Target, reactive intermediate/imine deaminase from unclassified Syntrophobacteraceae (possibly one domain of the protein): MGLVSVQTQRAPAAVGPYSRAIQAGPWLFVSGQIGLQPGAADLVSADFSAQTRQVLANLGAILADSGYALTDVVAVDAFLMDLGRFAVFNEIYAAFFGDHRPARAAVEVKALPKGAQIEIKCVAYRA

Starting binder, a 117-residue nanobody, numbered sequentially rather than by an antibody scheme: QVQLQESGGGLVEAGGSLRLSCLGSGLDPDFFYMGWFRQAPGKEREFVASIILIGGVTNYADSVKGRFTISRDNAKNTVYLQMSSLKPEDTAVYYCAGGEDVRKRVWGQGTQVTVSS

Modelled complex:
Amino acid sequence: MGLVSVQTQRAPAAVGPYSRAIQAGPWLFVSGQIGLQPGAADLVSADFSAQTRQVLANLGAILADSGYALTDVVAVDAFLMDLGRFAVFNEIYAAFFGDHRPARAAVEVKALPKGAQIEIKCVAYRA
Amino acid sequence: QVQLQESGGGLVEAGGSLRLSCLGSGLDPDFFYMGWFRQAPGKEREFVASIILIGGVTNYADSVKGRFTISRDNAKNTVYLQMSSLKPEDTAVYYCAGGEDVRKRVWGQGTQVTVSS
Repeated sequence: MGLVSVQTQRAPAAVGPYSRAIQAGPWLFVSGQIGLQPGAADLVSADFSAQTRQVLANLGAILADSGYALTDVVAVDAFLMDLGRFAVFNEIYAAFFGDHRPARAAVEVKALPKGAQIEIKCVAYRA
Repeated sequence: QVQLQESGGGLVEAGGSLRLSCLGSGLDPDFFYMGWFRQAPGKEREFVASIILIGGVTNYADSVKGRFTISRDNAKNTVYLQMSSLKPEDTAVYYCAGGEDVRKRVWGQGTQVTVSS
């Protein structure tokens, strides 16, 4: 079982000593995404909903470029600056995943990189 | 204001193909996705396929995976559903939908697809 670092131009490049995603056999581990547009230095917007849509789009791009469908996602961890925004997050999240329902955790955190309001990490599996 | 207009429905024999179109007008920058749902007689409306407008990632219901393809023409604000290997079970009214999230979702009027055996 070899480890493969995923490369794509449709999601932000790694901004530190980590991989955008790592494939280990049938598993794909996707690094936490914040609301950066590909190639951009700053968050797409200060708006929570705009950041959430961009985070999910970034995850989707990494999955697709790695050969995984959204229905292959088995686990999602969401890190929010304010759980008061959880309902809004859920509505955008549901639009993204359609009928697919990965295992999920959502927690409130004290800070996120670049002052982001949300970060999402996921794991996918394809037999 | 956002409006979605479907076209391309009709009668087709089992095993055949059909392409649905959804023309969007008045889409705002916060529009996140467009997609297709369907409703067969006596059943609830169900998800078929969607495309995320940022980056173009697609998603499919298990029942249509490998047979249906969703795509987008950015120049015409149009989303297509290419349906192949059609089965009688695919008979339904197909609705285009989209929005910034599922609560603020906009629906088209629907187009009938009938697959004869």

The site comprised helical target residues in the stretches R53–T71 and E91–F97, together with loop residues R10, G98 and D99. The binder's CDR1 lay against target R53, L56, I92, A95 and F96. Its CDR2 reached target R10, A57, G60, L70 and F97, among others, while CDR3 gathered around target E91. All structures and binding effects described here were computed, not measured. Each trial was made from, and compared with, the best design so far, called the parent. Edits always refer to binder residues.

Trial 1 combined D30W, F32Q and R103Y, and predicted affinity decreased sharply. In the parent, binder D30 formed a salt bridge with target R53, and binder R103 touched target E91. Binder F32 rested among target L56, I92, A95, F96 and the side chain of R53. The variant could not be placed reliably on the target. Losing a charge pair and putting a polar amide in a largely hydrophobic patch were both plausible causes.

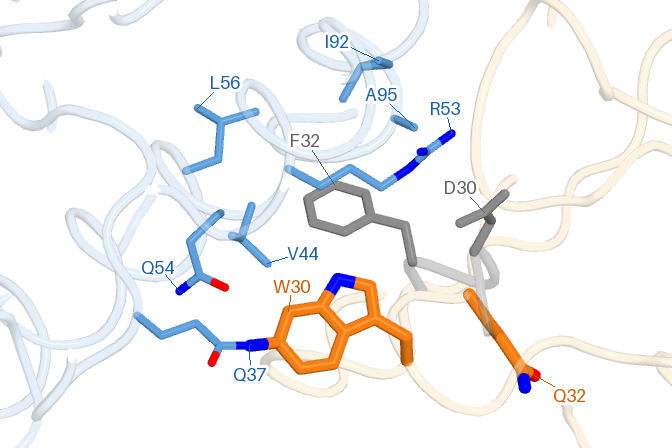
F32Q and D30W near target R53, L56, I92 and A95, with old side chains gray, new ones orange and target residues blue. Only one of the repeated predictions is pictured each time, with dashes for its possible hydrogen bonds; some don't hold up in repeat predictions, and the text doesn't count them.

Trial 2, F32M alone, caused a large decrease in predicted affinity. No dependable binding geometry emerged. Methionine is hydrophobic but flexible, so the patch around target L56, I92 and F96 probably needed the shape of the ring as well as its nonpolar surface.

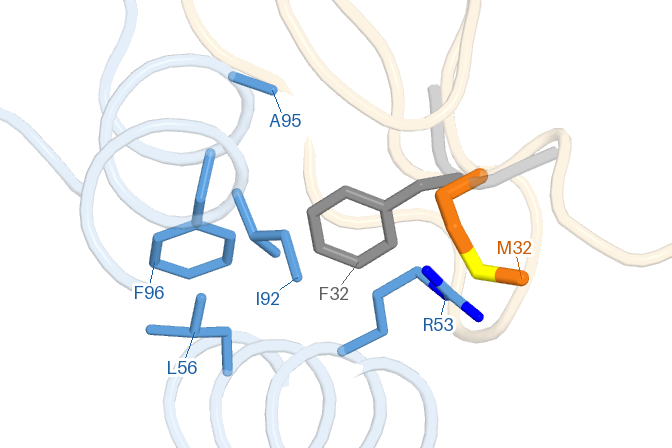
F32M overlaid on the parent's pose, with target R53, L56, I92, A95 and F96.

With F32Y in trial 3, predicted affinity again fell steeply. The model could not settle on a complex, although tyrosine adds only a hydroxyl. The patch may have offered that group neither room nor a hydrogen-bond partner.

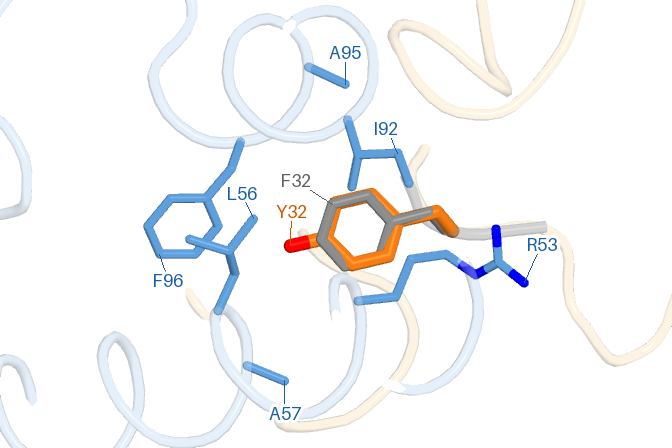
F32Y overlaid on the parent's pose, with target R53, L56, A57, I92 and F96.

Trial 4 introduced F32K, I52V and I54Y, and predicted affinity decreased greatly. Binder I52 had touched target F96, and binder I54 had met target R53 and A57. The variant's placement was uncertain. A lysine in the hydrophobic patch, close to the positive target R53, was a likely liability, though the edits were not separated.

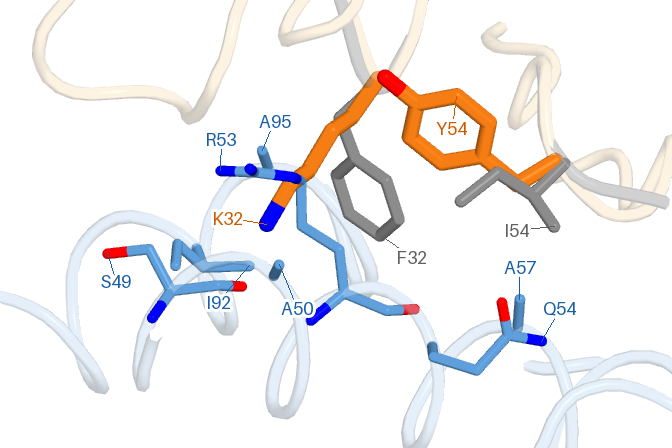
F32K and I54Y overlaid on the parent's pose, near target R53, A57 and I92.

In trial 5, the CDR2 edits I54M, G55D and N59T gave a large drop in predicted affinity. The parent's G55 backbone hydrogen-bonded to target R10, while its N59 touched target L70 and bonded to the backbone of target F97. No reliable complex was obtained. Replacing glycine may have strained the loop, and threonine may have been too short to reach the target backbone.

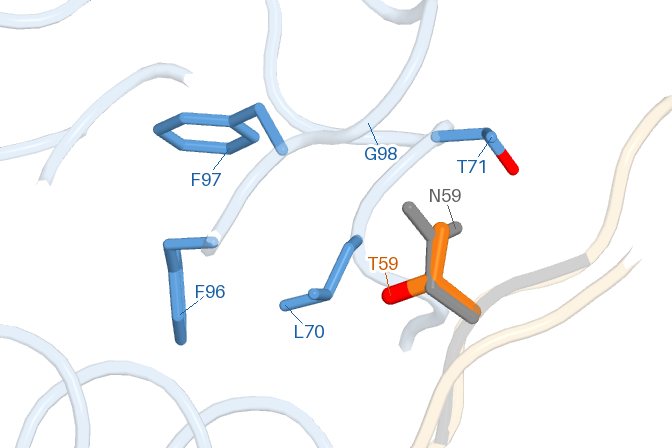
N59T overlaid on the parent's pose, with target L70, F96, F97 and G98.

Trial 6 paired D30Y with I54A, and predicted affinity decreased markedly. Both original residues contacted target R53. The variant had no trustworthy pose to inspect, but it lacked both the aspartate's charge and most of the isoleucine's nonpolar surface, which could have left that arginine poorly held.

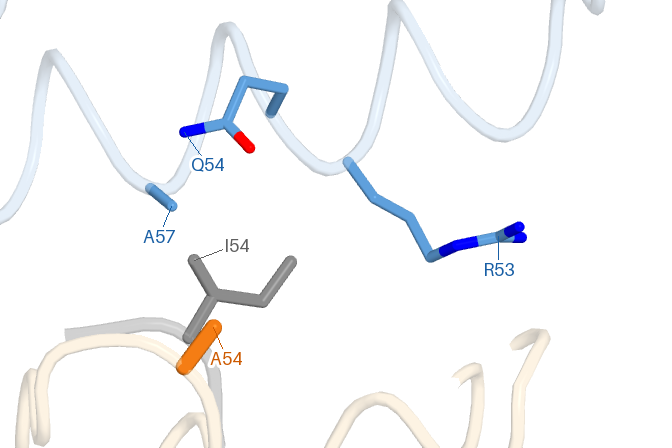
I54A overlaid on the parent's pose, with target R53, Q54 and A57.

D30N, F32N and D101E, tested in trial 7, lowered predicted affinity by a wide margin. The binding mode was left undetermined. Binder D101 had sat against target I92 and the like-charged E91, and glutamate kept that charge. The other edits neutralized the partner of target R53 and removed the ring at binder position 32, either of which might have been costly.

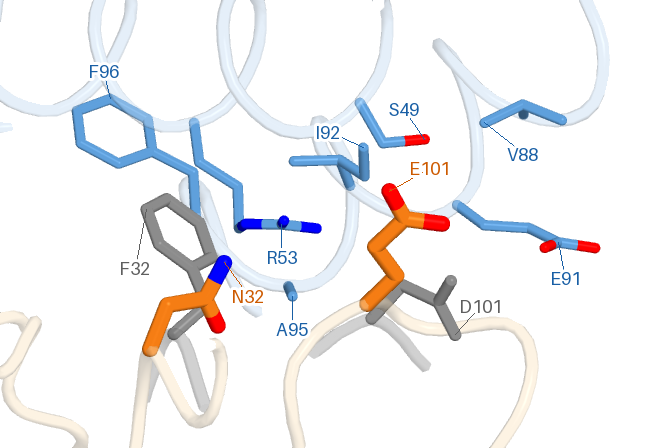
D101E and F32N overlaid on the parent's pose, near target R53, E91, I92 and F96.

Trial 8 made F32L, N59F and V102M, with a large decrease in predicted affinity. Binder V102 had shared a backbone hydrogen bond with target E91 and touched target A94 and A95. The variant found no convincing position. Leucine lacks the flat ring, and phenylalanine cannot reproduce asparagine's side-chain hydrogen bond, so the result said little about V102M itself.

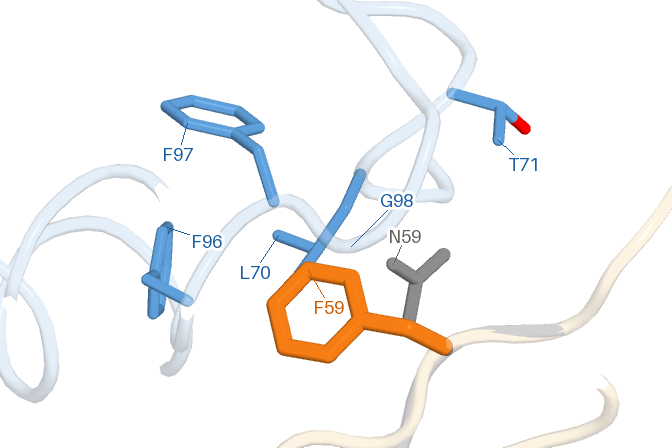
N59F overlaid on the parent's pose, with target L70, T71, F97 and G98.

For F32W with N59W, in trial 9, predicted affinity decreased heavily. The complex could not be modelled with confidence. The bulky indoles may have crowded the hydrophobic patch or the surface by target L70 and F97. The starting design remained the parent.

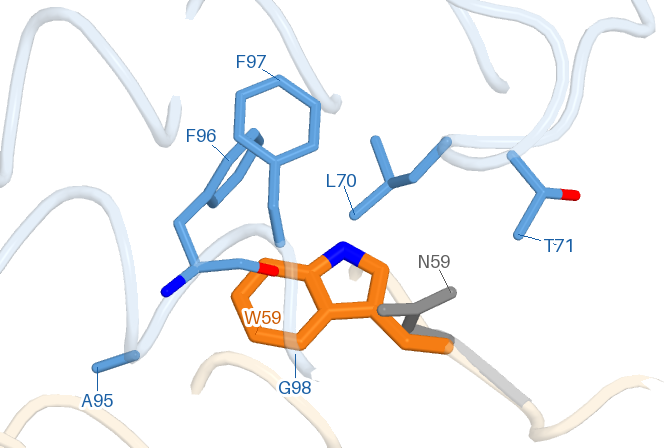
N59W overlaid on the parent's pose, with target L70, F96, F97 and G98.

Trial 10 combined V102R and R103S in CDR3, and predicted affinity increased. Binder R102 kept the backbone bond to target E91 and added a salt bridge to it, while losing contact with target A95. Binder S103 still touched target E91 and now bonded to it through its own backbone. Elsewhere, binder E100 gained a salt bridge with target R53, and the close like-charge pairing of binder D101 and target E91 disappeared. The loop appeared to have settled into a better electrostatic fit, and both edits were carried forward.

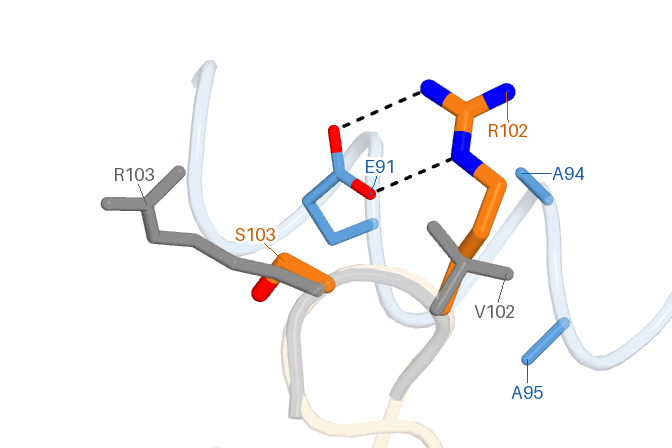
V102R and R103S with target E91, A94 and A95.

Trial 11 introduced S50N, V57N and R102M, which increased predicted affinity. Where serine had made no steady contact, binder N50 hydrogen-bonded to the backbone of target A95. Binder N57 kept valine's contacts with target G60 and L70 and added a bond to the G60 backbone. Binder M102 gave up the salt bridge but retained the backbone bond to target E91 and covered target A94 and A95.

Binder N59 also shifted, leaving target L70 for F97 and G98 and moving its hydrogen bond from the target's F97 backbone to that of F96. Binder K65 lost contact with target T71. Asparagine suits exposed backbone groups, which may explain the gain, although no edit was isolated. All three entered the parent.

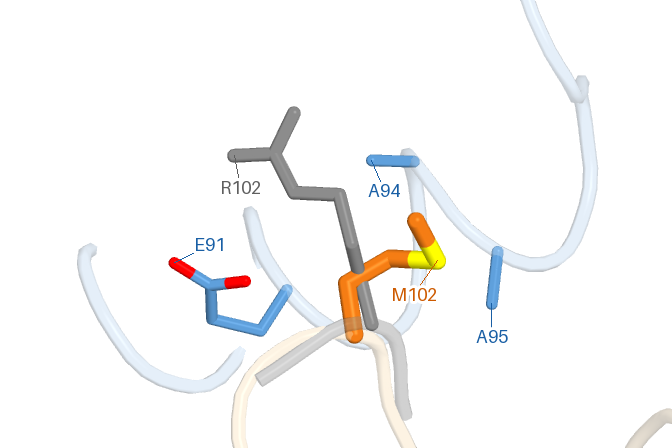
R102M with target E91, A94 and A95.

Trial 12, P29E, left predicted affinity essentially unchanged. Neither residue made steady contact with the target from this CDR1 position, and the edit was not kept.

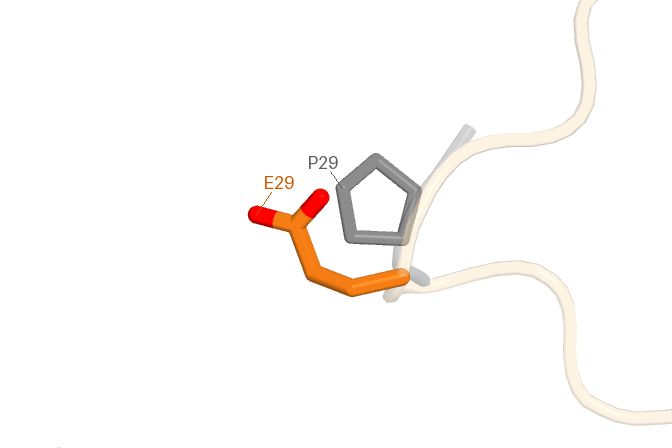
P29E, with no target residue close enough to be drawn.

In trial 13, Y33F increased predicted affinity. Both rings lay against target A95, so the contacts did not explain the gain. Shedding a hydroxyl beside a nonpolar methyl group may have reduced the cost of excluding water. The edit was carried forward.

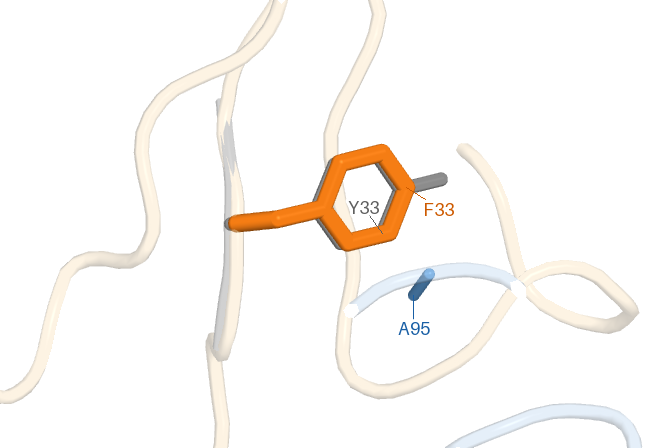
Y33F with target A95.

Trial 14 made D30S, N50S and I52L, and predicted affinity decreased. Binder S30 had only a backbone hydrogen bond to target R53 in place of the salt bridge. Binder S50 merely grazed target A95, losing the bond to its backbone, while binder L52 still met target F96. The lost polar interactions were the likelier causes, and the parent was retained.

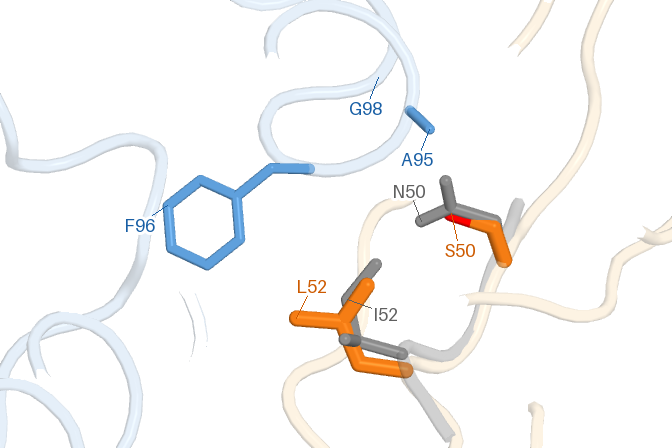
I52L and N50S with target A95, F96 and G98.

N50T, N59T and S103G, in trial 15, also decreased predicted affinity. Binder T50 hardly reached target A95. Binder T59 kept contact with target F97 but lost G98 and the bond to the F96 backbone. Binder G103 preserved its backbone bond to target E91 without serine's additional contact. Threonine seemed too short to stand in for asparagine, though each edit's share was unknown.

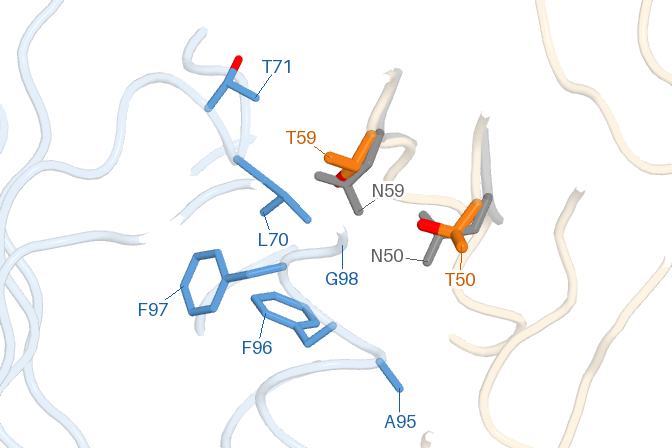
N59T and N50T with target L70, A95, F96, F97 and G98.

Trial 16 paired F32L with I52F, and predicted affinity fell sharply. Both parent residues touched target F96, and binder F32 also met target R53, L56 and I92. The variant yielded no credible complex, suggesting that a ring at binder position 52 could not compensate for losing the one at 32.

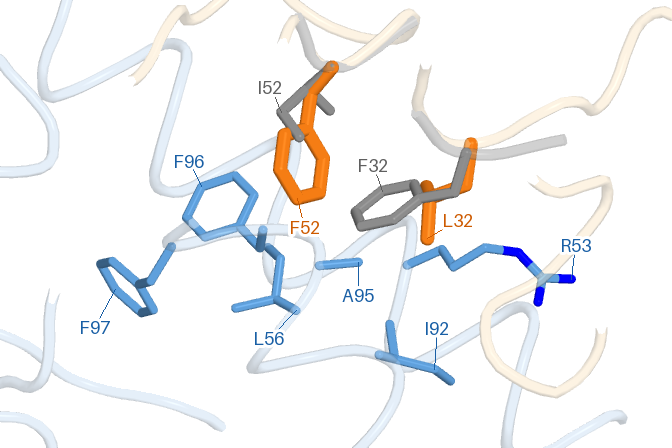
F32L and I52F overlaid on the parent's pose, with target L56, I92, F96 and F97.

Trial 17 combined F32L with I52M, and the decrease in predicted affinity was again large. Even with a flexible neighbor beside target F96, the leucine variant could not be positioned with confidence. F32L was the shared suspect, although it was never tested alone.

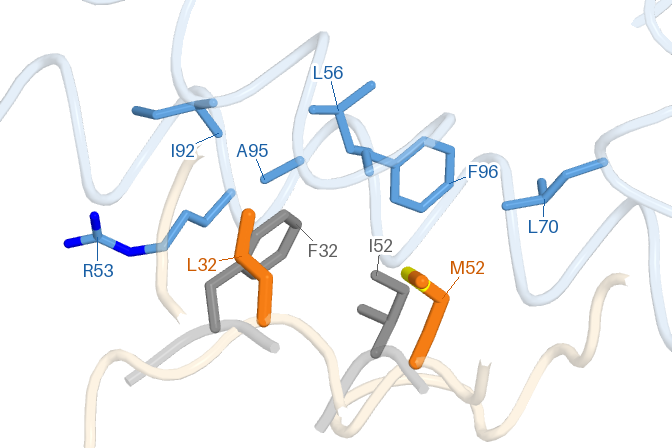
F32L and I52M with target R53, L56, I92 and F96.

Trial 18, D101T, decreased predicted affinity. Binder T101 still touched target E91 but no longer reached I92. Binder M102 lost its backbone bond to target E91, and binder S103 lost some of its contact with that residue. Aspartate therefore appeared to support the shape of CDR3, despite lying near an acidic target residue, and it was retained.

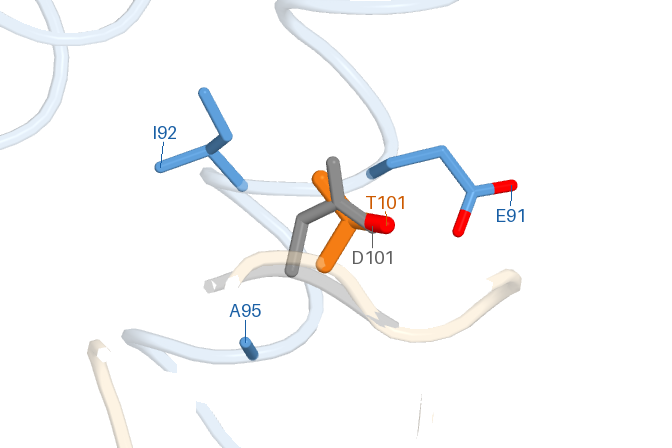
D101T with target E91, I92 and A95.

The best design came from trial 13 and differed from the start by Y33F, S50N, V57N, V102M and R103S. Its interface was modelled with confidence, and its predicted affinity was far higher than that of the starting design.

Final binder: QVQLQESGGGLVEAGGSLRLSCLGSGLDPDFFFMGWFRQAPGKEREFVANIILIGGNTNYADSVKGRFTISRDNAKNTVYLQMSSLKPEDTAVYYCAGGEDMSKRVWGQGTQVTVSS

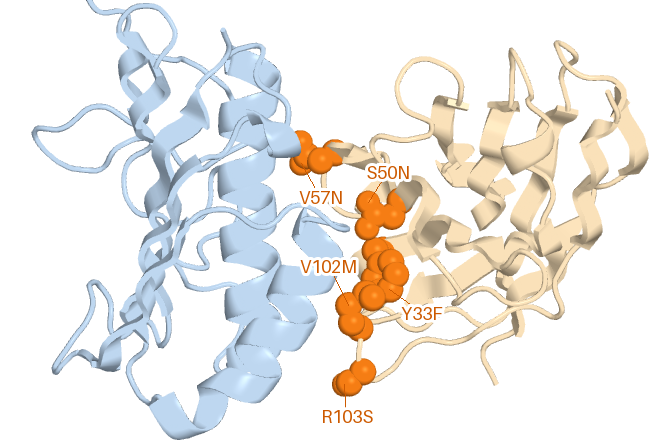
The final complex, with the target pale blue, the binder pale orange and side chains that differ from the start as orange spheres.

The predictions favored phenylalanine at binder position 32, against target R53, L56, I92 and F96. Every variant that replaced it fared far worse, including those with methionine or tyrosine as the only edit. Around it, the favored design had phenylalanine rather than tyrosine at binder position 33, over target A95, and kept binder I52 and I54 against target F96 and A57. Binder F47 and G55 remained by the target's loops, at G98–D99 and R10 respectively.

Polar contacts framed this core. The predictions favored designs with acidic binder residues at 30 and 100 facing target R53, and asparagines at 50, 57 and 59 bonding to the target backbone at A95, G60 and F96, although this evidence came from combined edits. In CDR3, they favored binder D101, M102 and S103, an arrangement that held target E91 through backbone hydrogen bonds and covered target A94 and A95. The changes to avoid, on these predictions, were replacing binder F32, removing the charge of D30, shortening N50 or N59, and exchanging D101 for threonine.